The target is a lipoprotein from Helicobacter, possibly a single domain of it.

Target sequence: MKYIFYTFIFLIISGCGYFPTAYYAKKVLGDSIYVKLIVNLPNPESSVQFKDALNKAVVSRFQSKLADQKDADSIITIEITNVTDISIATNEQGFTTFYRATVYIDFIYKNKQGKSGAFHNNGYYDYAVSLENPLTTYNNRYYAIEQATNQAIDKFVAQISYQGK

The starting design is a helical minibinder of 85 residues: DEKKAQMKMHELMYEMVYLYKQLEEDVENGEPDEELKKRIRKFKKKFDKFMEAVEKNGKVTPDMKKFLKKFQEMMEQVEKLADKL

A model of the two together, with the target as the first chain:
């Protein structure tokens, strides 16, 4: 009876020693955030496309935590600094059938207590090329950029959480 | 090289699809958009220059020919839709 009780207590204590990433990130960023999105790339026509994908990734990831600048506990500047597509598969004729999209993103945060930081992240996602339907390839790339951006944002959240420890 | 040229080709195609989507929206809403018409004319010049460069290249694979046919067909649709604006 007593040994079963001690074993149970030990298991509870071991489980309680691990704090979730969201707890530590909240300590640094607070409950609400304002996100400033920047796409600074040489081709202005493609910059709009990337800004749209970045905006969707930010809204999806942060959801109800997003607030106007005047109301936010912290300000995060998220800047796409580069997007690359590298051929990772070809058919027998040498025509590319898959690209790896890699998105390079700089994060700068500042909270109301004056604490700040900067991080350089990237994410990648592979997408298929359609010879038959250029719109399909365009949509696959858009999704790949969004997913690569989600990876970079997840790295930022982990980095922020580490700072909160 | 060939992979670099293919990426340039796909970048032009992505820009064309983006312009086409904007054009579709403006035509559906019945809104004039002289700035978009200007962007399409500028893009058409880039498109024609690219196609001319490809014609000077003596080696075009069957898959490249298939893609370029689709690329030309899309440019024609962009121009047709722009005439409605």
């Amino acid at each position: 009876m007593k040994y079963i009780f001690y074993t149970f207590i030990f298991l509870i204590i071991s489980g309680c020693g691990y704090f979730p990433t969201a707890y530590y990130a909240k300590k640094v960023l607070g409950d609400s955030i304002y996100v400033k999105l920047i796409v600074n790339l040489p081709n202005p026509e493609s910059s709009v496309q990337f800004k749209d994908a970045l905006n969707k990734a930010v809204v999806s990831r942060f959801q109800s935590k997003l607030a106007d600048q005047k109301d936010a506990d912290s300000i995060i500047t998220i800047e796409i600094t580069n997007v690359t597509d590298i051929s990772i598969a070809t058919n027998e004729q040498g025509f590319t059938t898959f690209y790896r999209a890699t998105v390079y993103i700089d994060f700068i945060y500042k909270n109301k207590q004056g604490k700040s930081g900067a991080f350089h992240n990237n994410g990648y996602y592979d997408y298929a090329v359609s010879l038959e339907n250029p719109l399909t390839t365009y949509n696959n790339r858009y999704y790949a950029i969004e997913q690569a951006t989600n990876q970079a944002i997840d790295k930022f959240v982990a980095q922020i959480s580490y700072q909160g420890k | 090289d060939e992979k670099k040229a293919q990426m340039k080709m796909h970048e032009l195609m992505y820009e064309m699809v983006y312009l086409y989507k904007q054009l579709e929206e403006d035509v559906e809403n019945g809104e004039p958009d002289e700035e978009l018409k200007k962007r399409i004319r500028k893009f058409k010049k880039k498109f024609d220059k690219f196609m001319e460069a490809v014609e000077k290249n003596g080696k075009v694979t069957p898959d490249m020919k298939k893609f370029l046919k689709k690329f030309q067909e899309m440019m024609e649709q962009v121009e047709k839709l722009a005439d409605k604006l």

The site on the target includes two loops, around Phe95 and Leu131, strands bearing Tyr99 and Tyr127, a helix running through Pro134 and Tyr138, and another helix carrying Glu45. The binder faces it with helices 1 and 3. All structures and binding outcomes here are computed rather than measured. Each mutant is built on and compared with the reference, the best design so far.

## Gln6 to Leu, Lys21 to Ala

In binder helix 1, Gln6 hydrogen-bonds to target Gly94 and Thr96, and Lys21 rests against target Tyr138. The changes are predicted to reduce affinity greatly. No reliable bound structure emerges, so the cause is unclear.

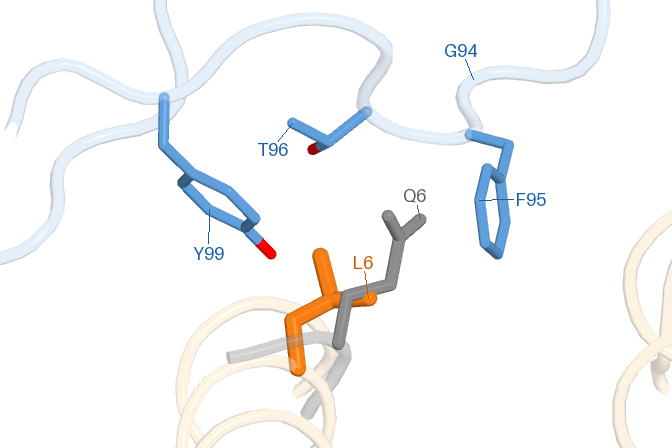
Gln6 to Leu, laid onto the reference pose near target Phe95 and Thr96, with the old side chain gray, the new one orange and target residues blue. Each close-up shows one of several predicted models, with close polar atoms joined by dashes; a bond that most other predictions lack is treated as absent in the text.

## Gln6 to Asn, Tyr14 to Glu, Glu15 to Ser

Besides Gln6, this mutant replaces binder Tyr14, which hydrogen-bonds to target Tyr127 and touches Thr137, Tyr138 and Arg141, and binder Glu15, beside target Glu45. The predicted hold loosens sharply. The binder cannot be placed confidently; a charge in place of a packed ring may contribute.

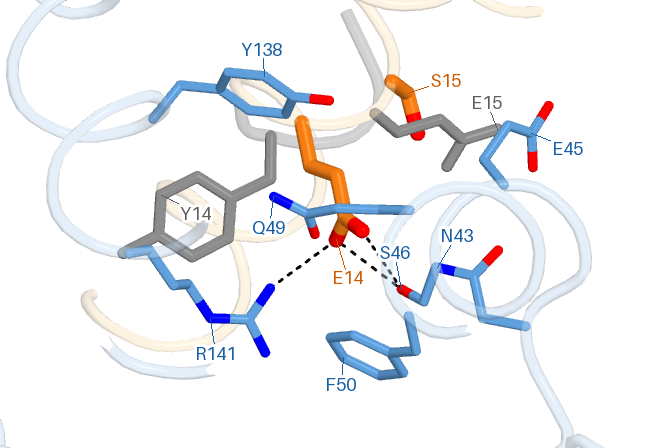
Tyr14 to Glu and Glu15 to Ser, with target Glu45, Tyr138 and Arg141.

## Val17 to Lys, Lys21 to Leu, Phe67 to Tyr

Binder Val17 and Lys21 touch target Tyr138, while Phe67, in binder helix 3, meets target Phe95. The modelled interaction is much weaker. The new tyrosine hydrogen-bonds to target Thr137 and the lysine reaches Leu135, but the leucine finds no steady partner. Helix 1 loses contacts with target Gly94 and Phe95, which may outweigh the gains.

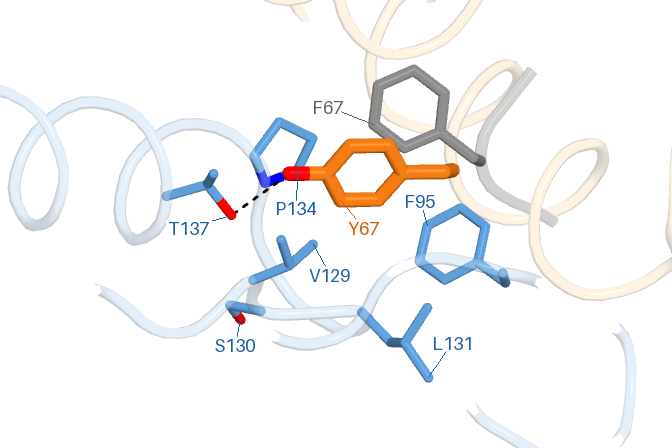
Phe67 to Tyr, with target Phe95, Leu131 and Thr137.

## Met7 to Phe, Lys21 to Arg, Asp63 to Tyr

Lys21 changes along with binder Met7, which lies on target Asp85 and Tyr99, and binder Asp63, which hydrogen-bonds from helix 3 to target Asn91 and Gln93. Computed affinity falls steeply. The phenylalanine keeps the same partners and the arginine adds a bond to target Asn139. The tyrosine loses both loop hydrogen bonds, a plausible cause.

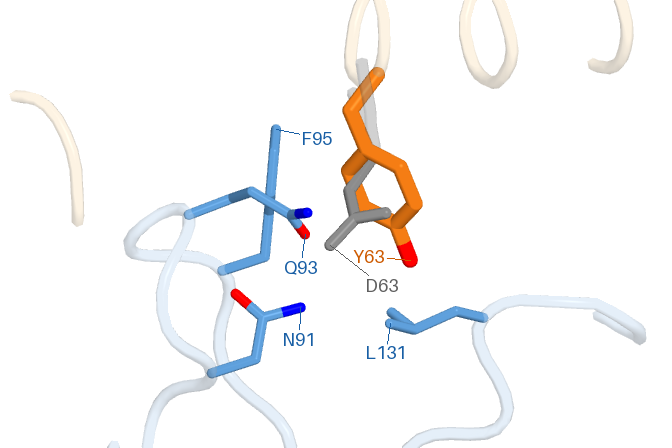
Asp63 to Tyr, with target Asn91, Gln93 and Phe95.

## Gln6 to Lys, Tyr18 to Asn

Binder Gln6 bonds to the target's Thr96 loop, and Tyr18, further along binder helix 1, touches target Val48. This mutant is expected to bind far less readily. Without a dependable structure, neither change can be singled out.

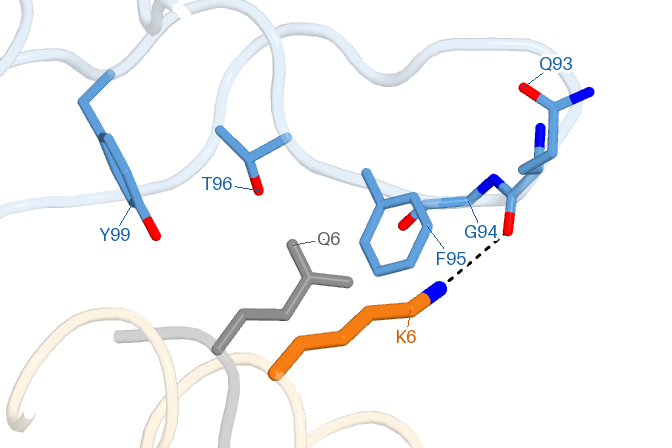
Gln6 to Lys, with target Gly94, Phe95 and Thr96.

## His10 to Leu, Phe67 to Met

Binder His10 hydrogen-bonds to target Tyr99 and, like binder Phe67, touches target Phe95. The pair is predicted to be about neutral for affinity. The leucine contacts only target Arg141, while the flexible methionine spans Phe95, Leu131 and Pro134, perhaps compensating.

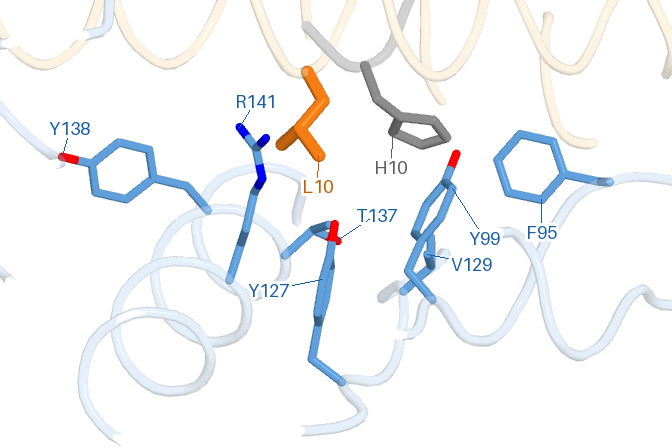
His10 to Leu, with target Phe95, Tyr99 and Arg141.

## Glu15 to Asp, Tyr18 to Ile

Binder Glu15 sits near the like charge of target Glu45, and binder Tyr18 against target Val48. The modelled hold is essentially unchanged, so the starting design remains the reference. The aspartate bonds to target Asn43 but stays near Glu45, probably preserving the repulsion. The isoleucine trades target Val48 for Glu45, Gln49 and Tyr138.

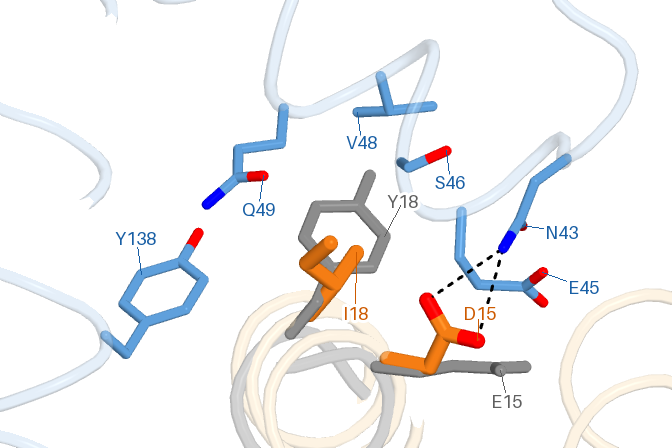
Tyr18 to Ile and Glu15 to Asp, with target Asn43, Glu45 and Gln49.

## Gln6 to Glu, Tyr14 to Ile, Lys70 to Asn

Binder Gln6 bonds to target Gly94 and Thr96, and binder Tyr14 to target Tyr127; Lys70, in binder helix 3, leans on target Pro134. The predicted interaction is stronger, and this mutant becomes the reference.

The glutamate keeps the Thr96 bonds, the isoleucine packs against target Tyr138 and Arg141, and binder His10 takes over the bond to Tyr127. The asparagine bonds to the backbone of target Leu131 and Glu132. Its short amide may secure that loop, though no single change can be credited.

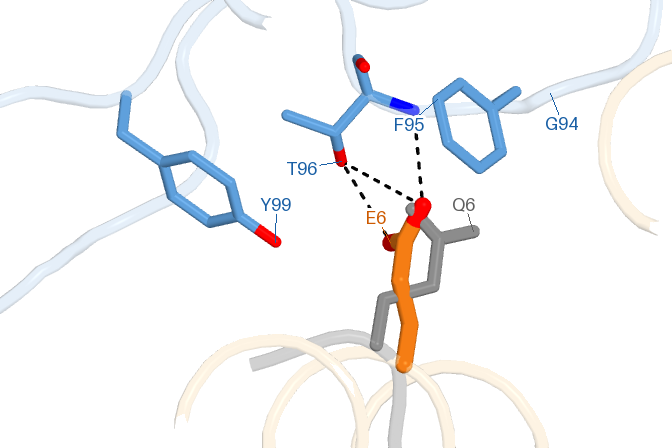
Gln6 to Glu, with target Gly94, Phe95 and Thr96.

## Met13 to Asn, Ile14 to Tyr

Midway along binder helix 1, Met13 touches target Pro134 and Thr137, and Ile14 touches target Tyr138 and Arg141. Computed affinity goes down. The asparagine bonds to the Pro134 backbone. The restored tyrosine reclaims target Tyr127 while binder His10 loses it, suggesting that the two compete.

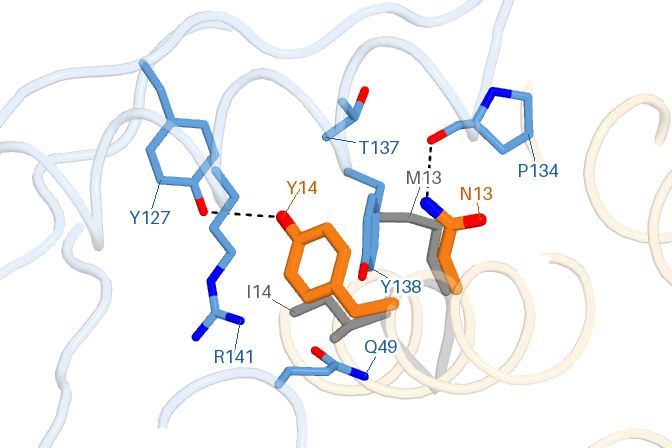
Ile14 to Tyr and Met13 to Asn, with target Tyr127, Pro134 and Tyr138.

## Met13 to Asn, Phe71 to Met

Binder Met13, against target Pro134, changes again, now with Phe71 of binder helix 3, which has no steady target contact. The mutant is expected to bind more readily and becomes the reference.

The asparagine again bonds to the Pro134 backbone, while the new methionine only grazes that proline. Binder Met16 now reaches Pro134, and binder Phe67 gains target Val129 and Ser130, suggesting that the helices settle differently. Since Asn13 is shared with the preceding mutant, the difference lies with position 14, position 71 or both.

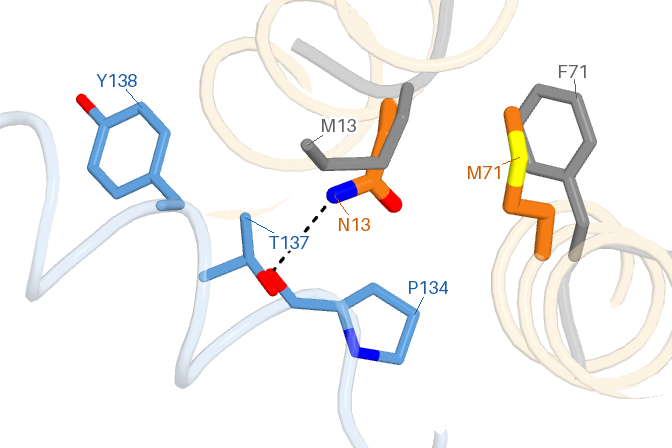
Met13 to Asn and Phe71 to Met, with target Pro134, Thr137 and Tyr138.

## Met7 to Lys, Lys66 to Leu

Binder Met7 lies on target Asp85 and Tyr99, and Lys66, in binder helix 3, forms a salt bridge with target Glu132. The changes are predicted to be roughly affinity-neutral. The new lysine only brushes Asp85; the leucine meets target Leu131, possibly offsetting the lost bridge with nonpolar contact.

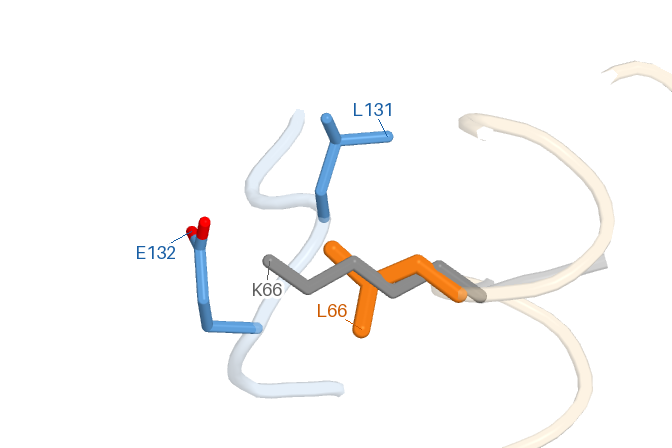
Lys66 to Leu, with target Leu131 and Glu132.

## Met16 to Thr, Val17 to Leu

Both of these binder helix 1 residues touch target Pro134, and the valine also meets Leu135 and Tyr138. The modelled hold loosens. The leucine keeps those partners, but the shorter threonine has no stable contact. Helix 3 also loses packing against target Ser130, Glu132 and Pro134, so the pair may disturb the fit of both helices.

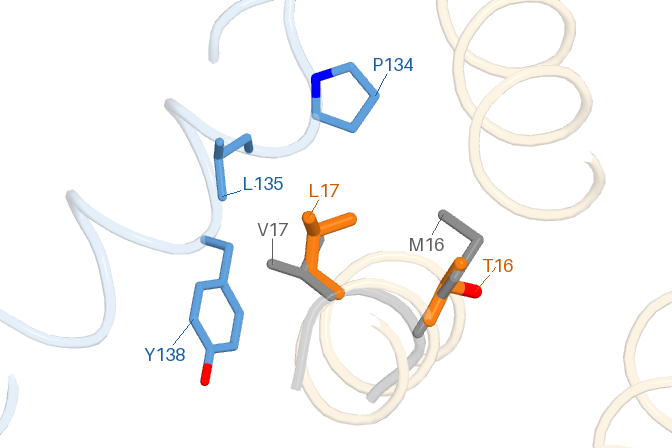
Val17 to Leu and Met16 to Thr, with target Pro134, Leu135 and Tyr138.

## His10 to Asn, Lys66 to Arg

Binder His10 hydrogen-bonds to target Tyr127, and binder Lys66 pairs with target Glu132. The predicted interaction is neither clearly stronger nor weaker. Both links survive, probably because each replacement offers similar chemistry.

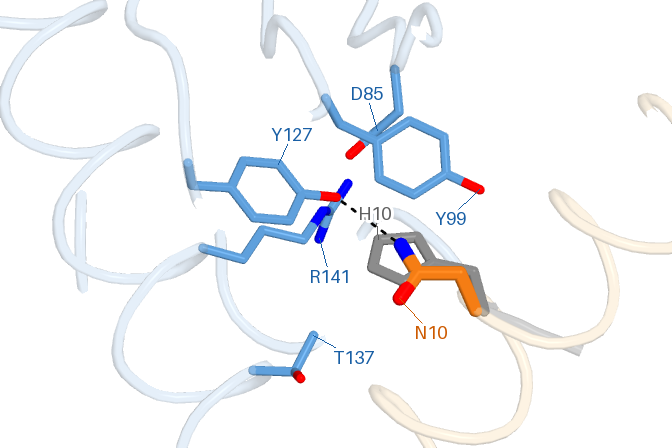
His10 to Asn, with target Tyr99 and Tyr127.

## Glu6 to Met, Val17 to Ala, Thr61 to Glu

Binder Glu6 bonds to target Thr96, binder Val17 sits on the target's Pro134 helix, and Thr61, in a binder loop, skims target Gln93. Computed affinity stays about level. The methionine gives up the hydrogen bonds and lies against target Phe95, the alanine loses Pro134, and the new glutamate rests on Gln93. Added packing around target Leu135 may balance the losses.

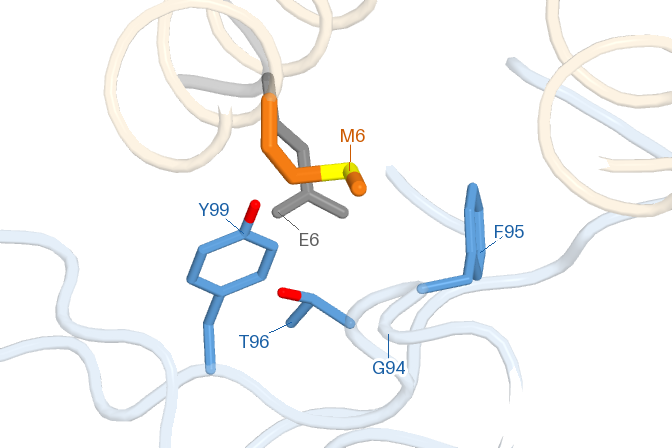
Glu6 to Met, with target Phe95 and Thr96.

## Lys3 to Trp, Tyr18 to Leu, Phe67 to Glu

Lys3, early in binder helix 1, bonds to target Gly94 and Thr96. Binder Tyr18 touches target Val48, Gln49 and Tyr138, and binder Phe67 nestles among target Phe95, Val129, Ser130 and Leu131. The mutant is expected to bind much less readily. No trustworthy structure results, but a charge in that largely nonpolar patch is a likely liability.

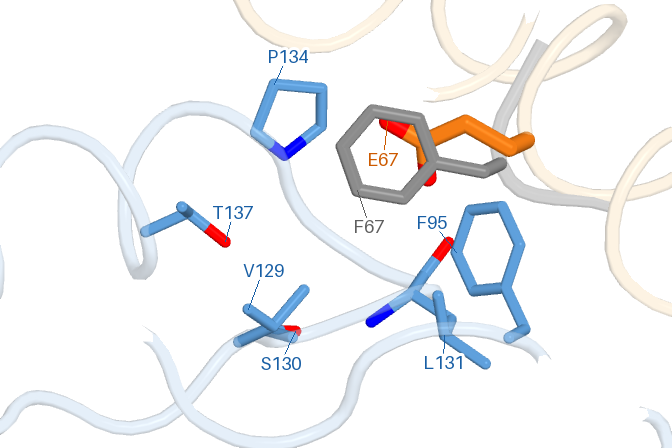
Phe67 to Glu, with target Phe95, Val129 and Leu131.

## Tyr18 to Asp, Asp63 to Ser

Binder Tyr18 lies against target Val48, Gln49 and Tyr138, and binder Asp63 bonds to target Asn91 and Gln93. The changes are predicted to be about neutral, and the reference stands. The new aspartate hydrogen-bonds to Tyr138. The serine keeps the loop bonds, suggesting that small size and polarity matter more there than charge.

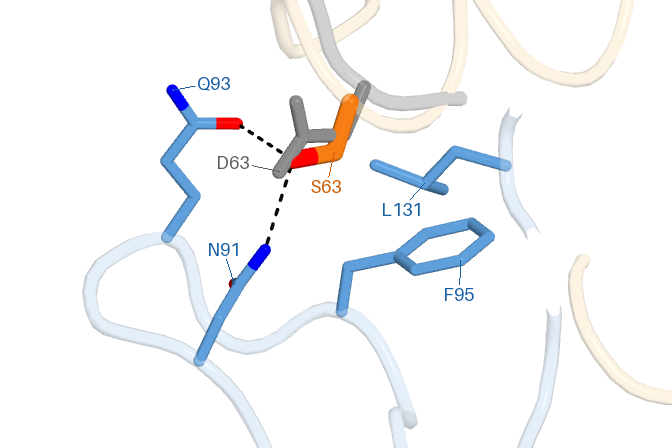
Asp63 to Ser, with target Asn91 and Gln93.

## The resulting design

The best design by predicted binding carries Gln6 to Glu, Met13 to Asn, Tyr14 to Ile, Lys70 to Asn and Phe71 to Met, and its interface is modelled with confidence.

Final sequence: DEKKAEMKMHELNIEMVYLYKQLEEDVENGEPDEELKKRIRKFKKKFDKFMEAVEKNGKVTPDMKKFLKNMQEMMEQVEKLADKL

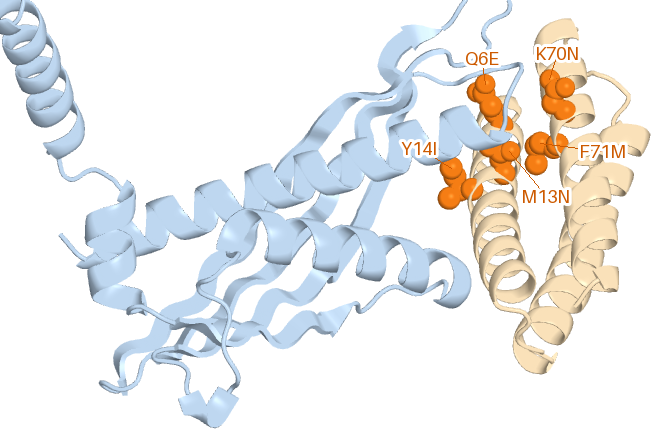
The final complex, with the target pale blue, the binder pale orange and side chains that differ from the start as orange spheres.

## What the target wants

Changes always came in groups, so preferences at single positions are inferences. The predictions favor polar binder side chains that reach the target's backbone: Glu6 at target Thr96, Asn13 at Pro134, Asp or Ser at 63 beside Gln93, and Asn70 at Leu131 and Glu132. Around these they favor nonpolar packing, with binder Ile14, Met16 and Val17 on the target's Pro134 helix, Phe or Met at 67 against target Phe95, and binder Met71 at the margin. His or Asn at binder position 10 can bond to target Tyr127, and positions 18 and 66 tolerate varied chemistry.

The predictions disfavor mutants with Glu at binder position 14 or 67, Tyr at 63 or 67, Trp at 3, or Thr16 paired with Leu17. Leu, Asn and Lys at position 6 appear only in mutants with large predicted losses, although Met is tolerated there without hydrogen bonds. Every mutant that replaces binder Lys21 is also predicted to bind far worse, so keeping it against target Tyr138 is the cautious choice.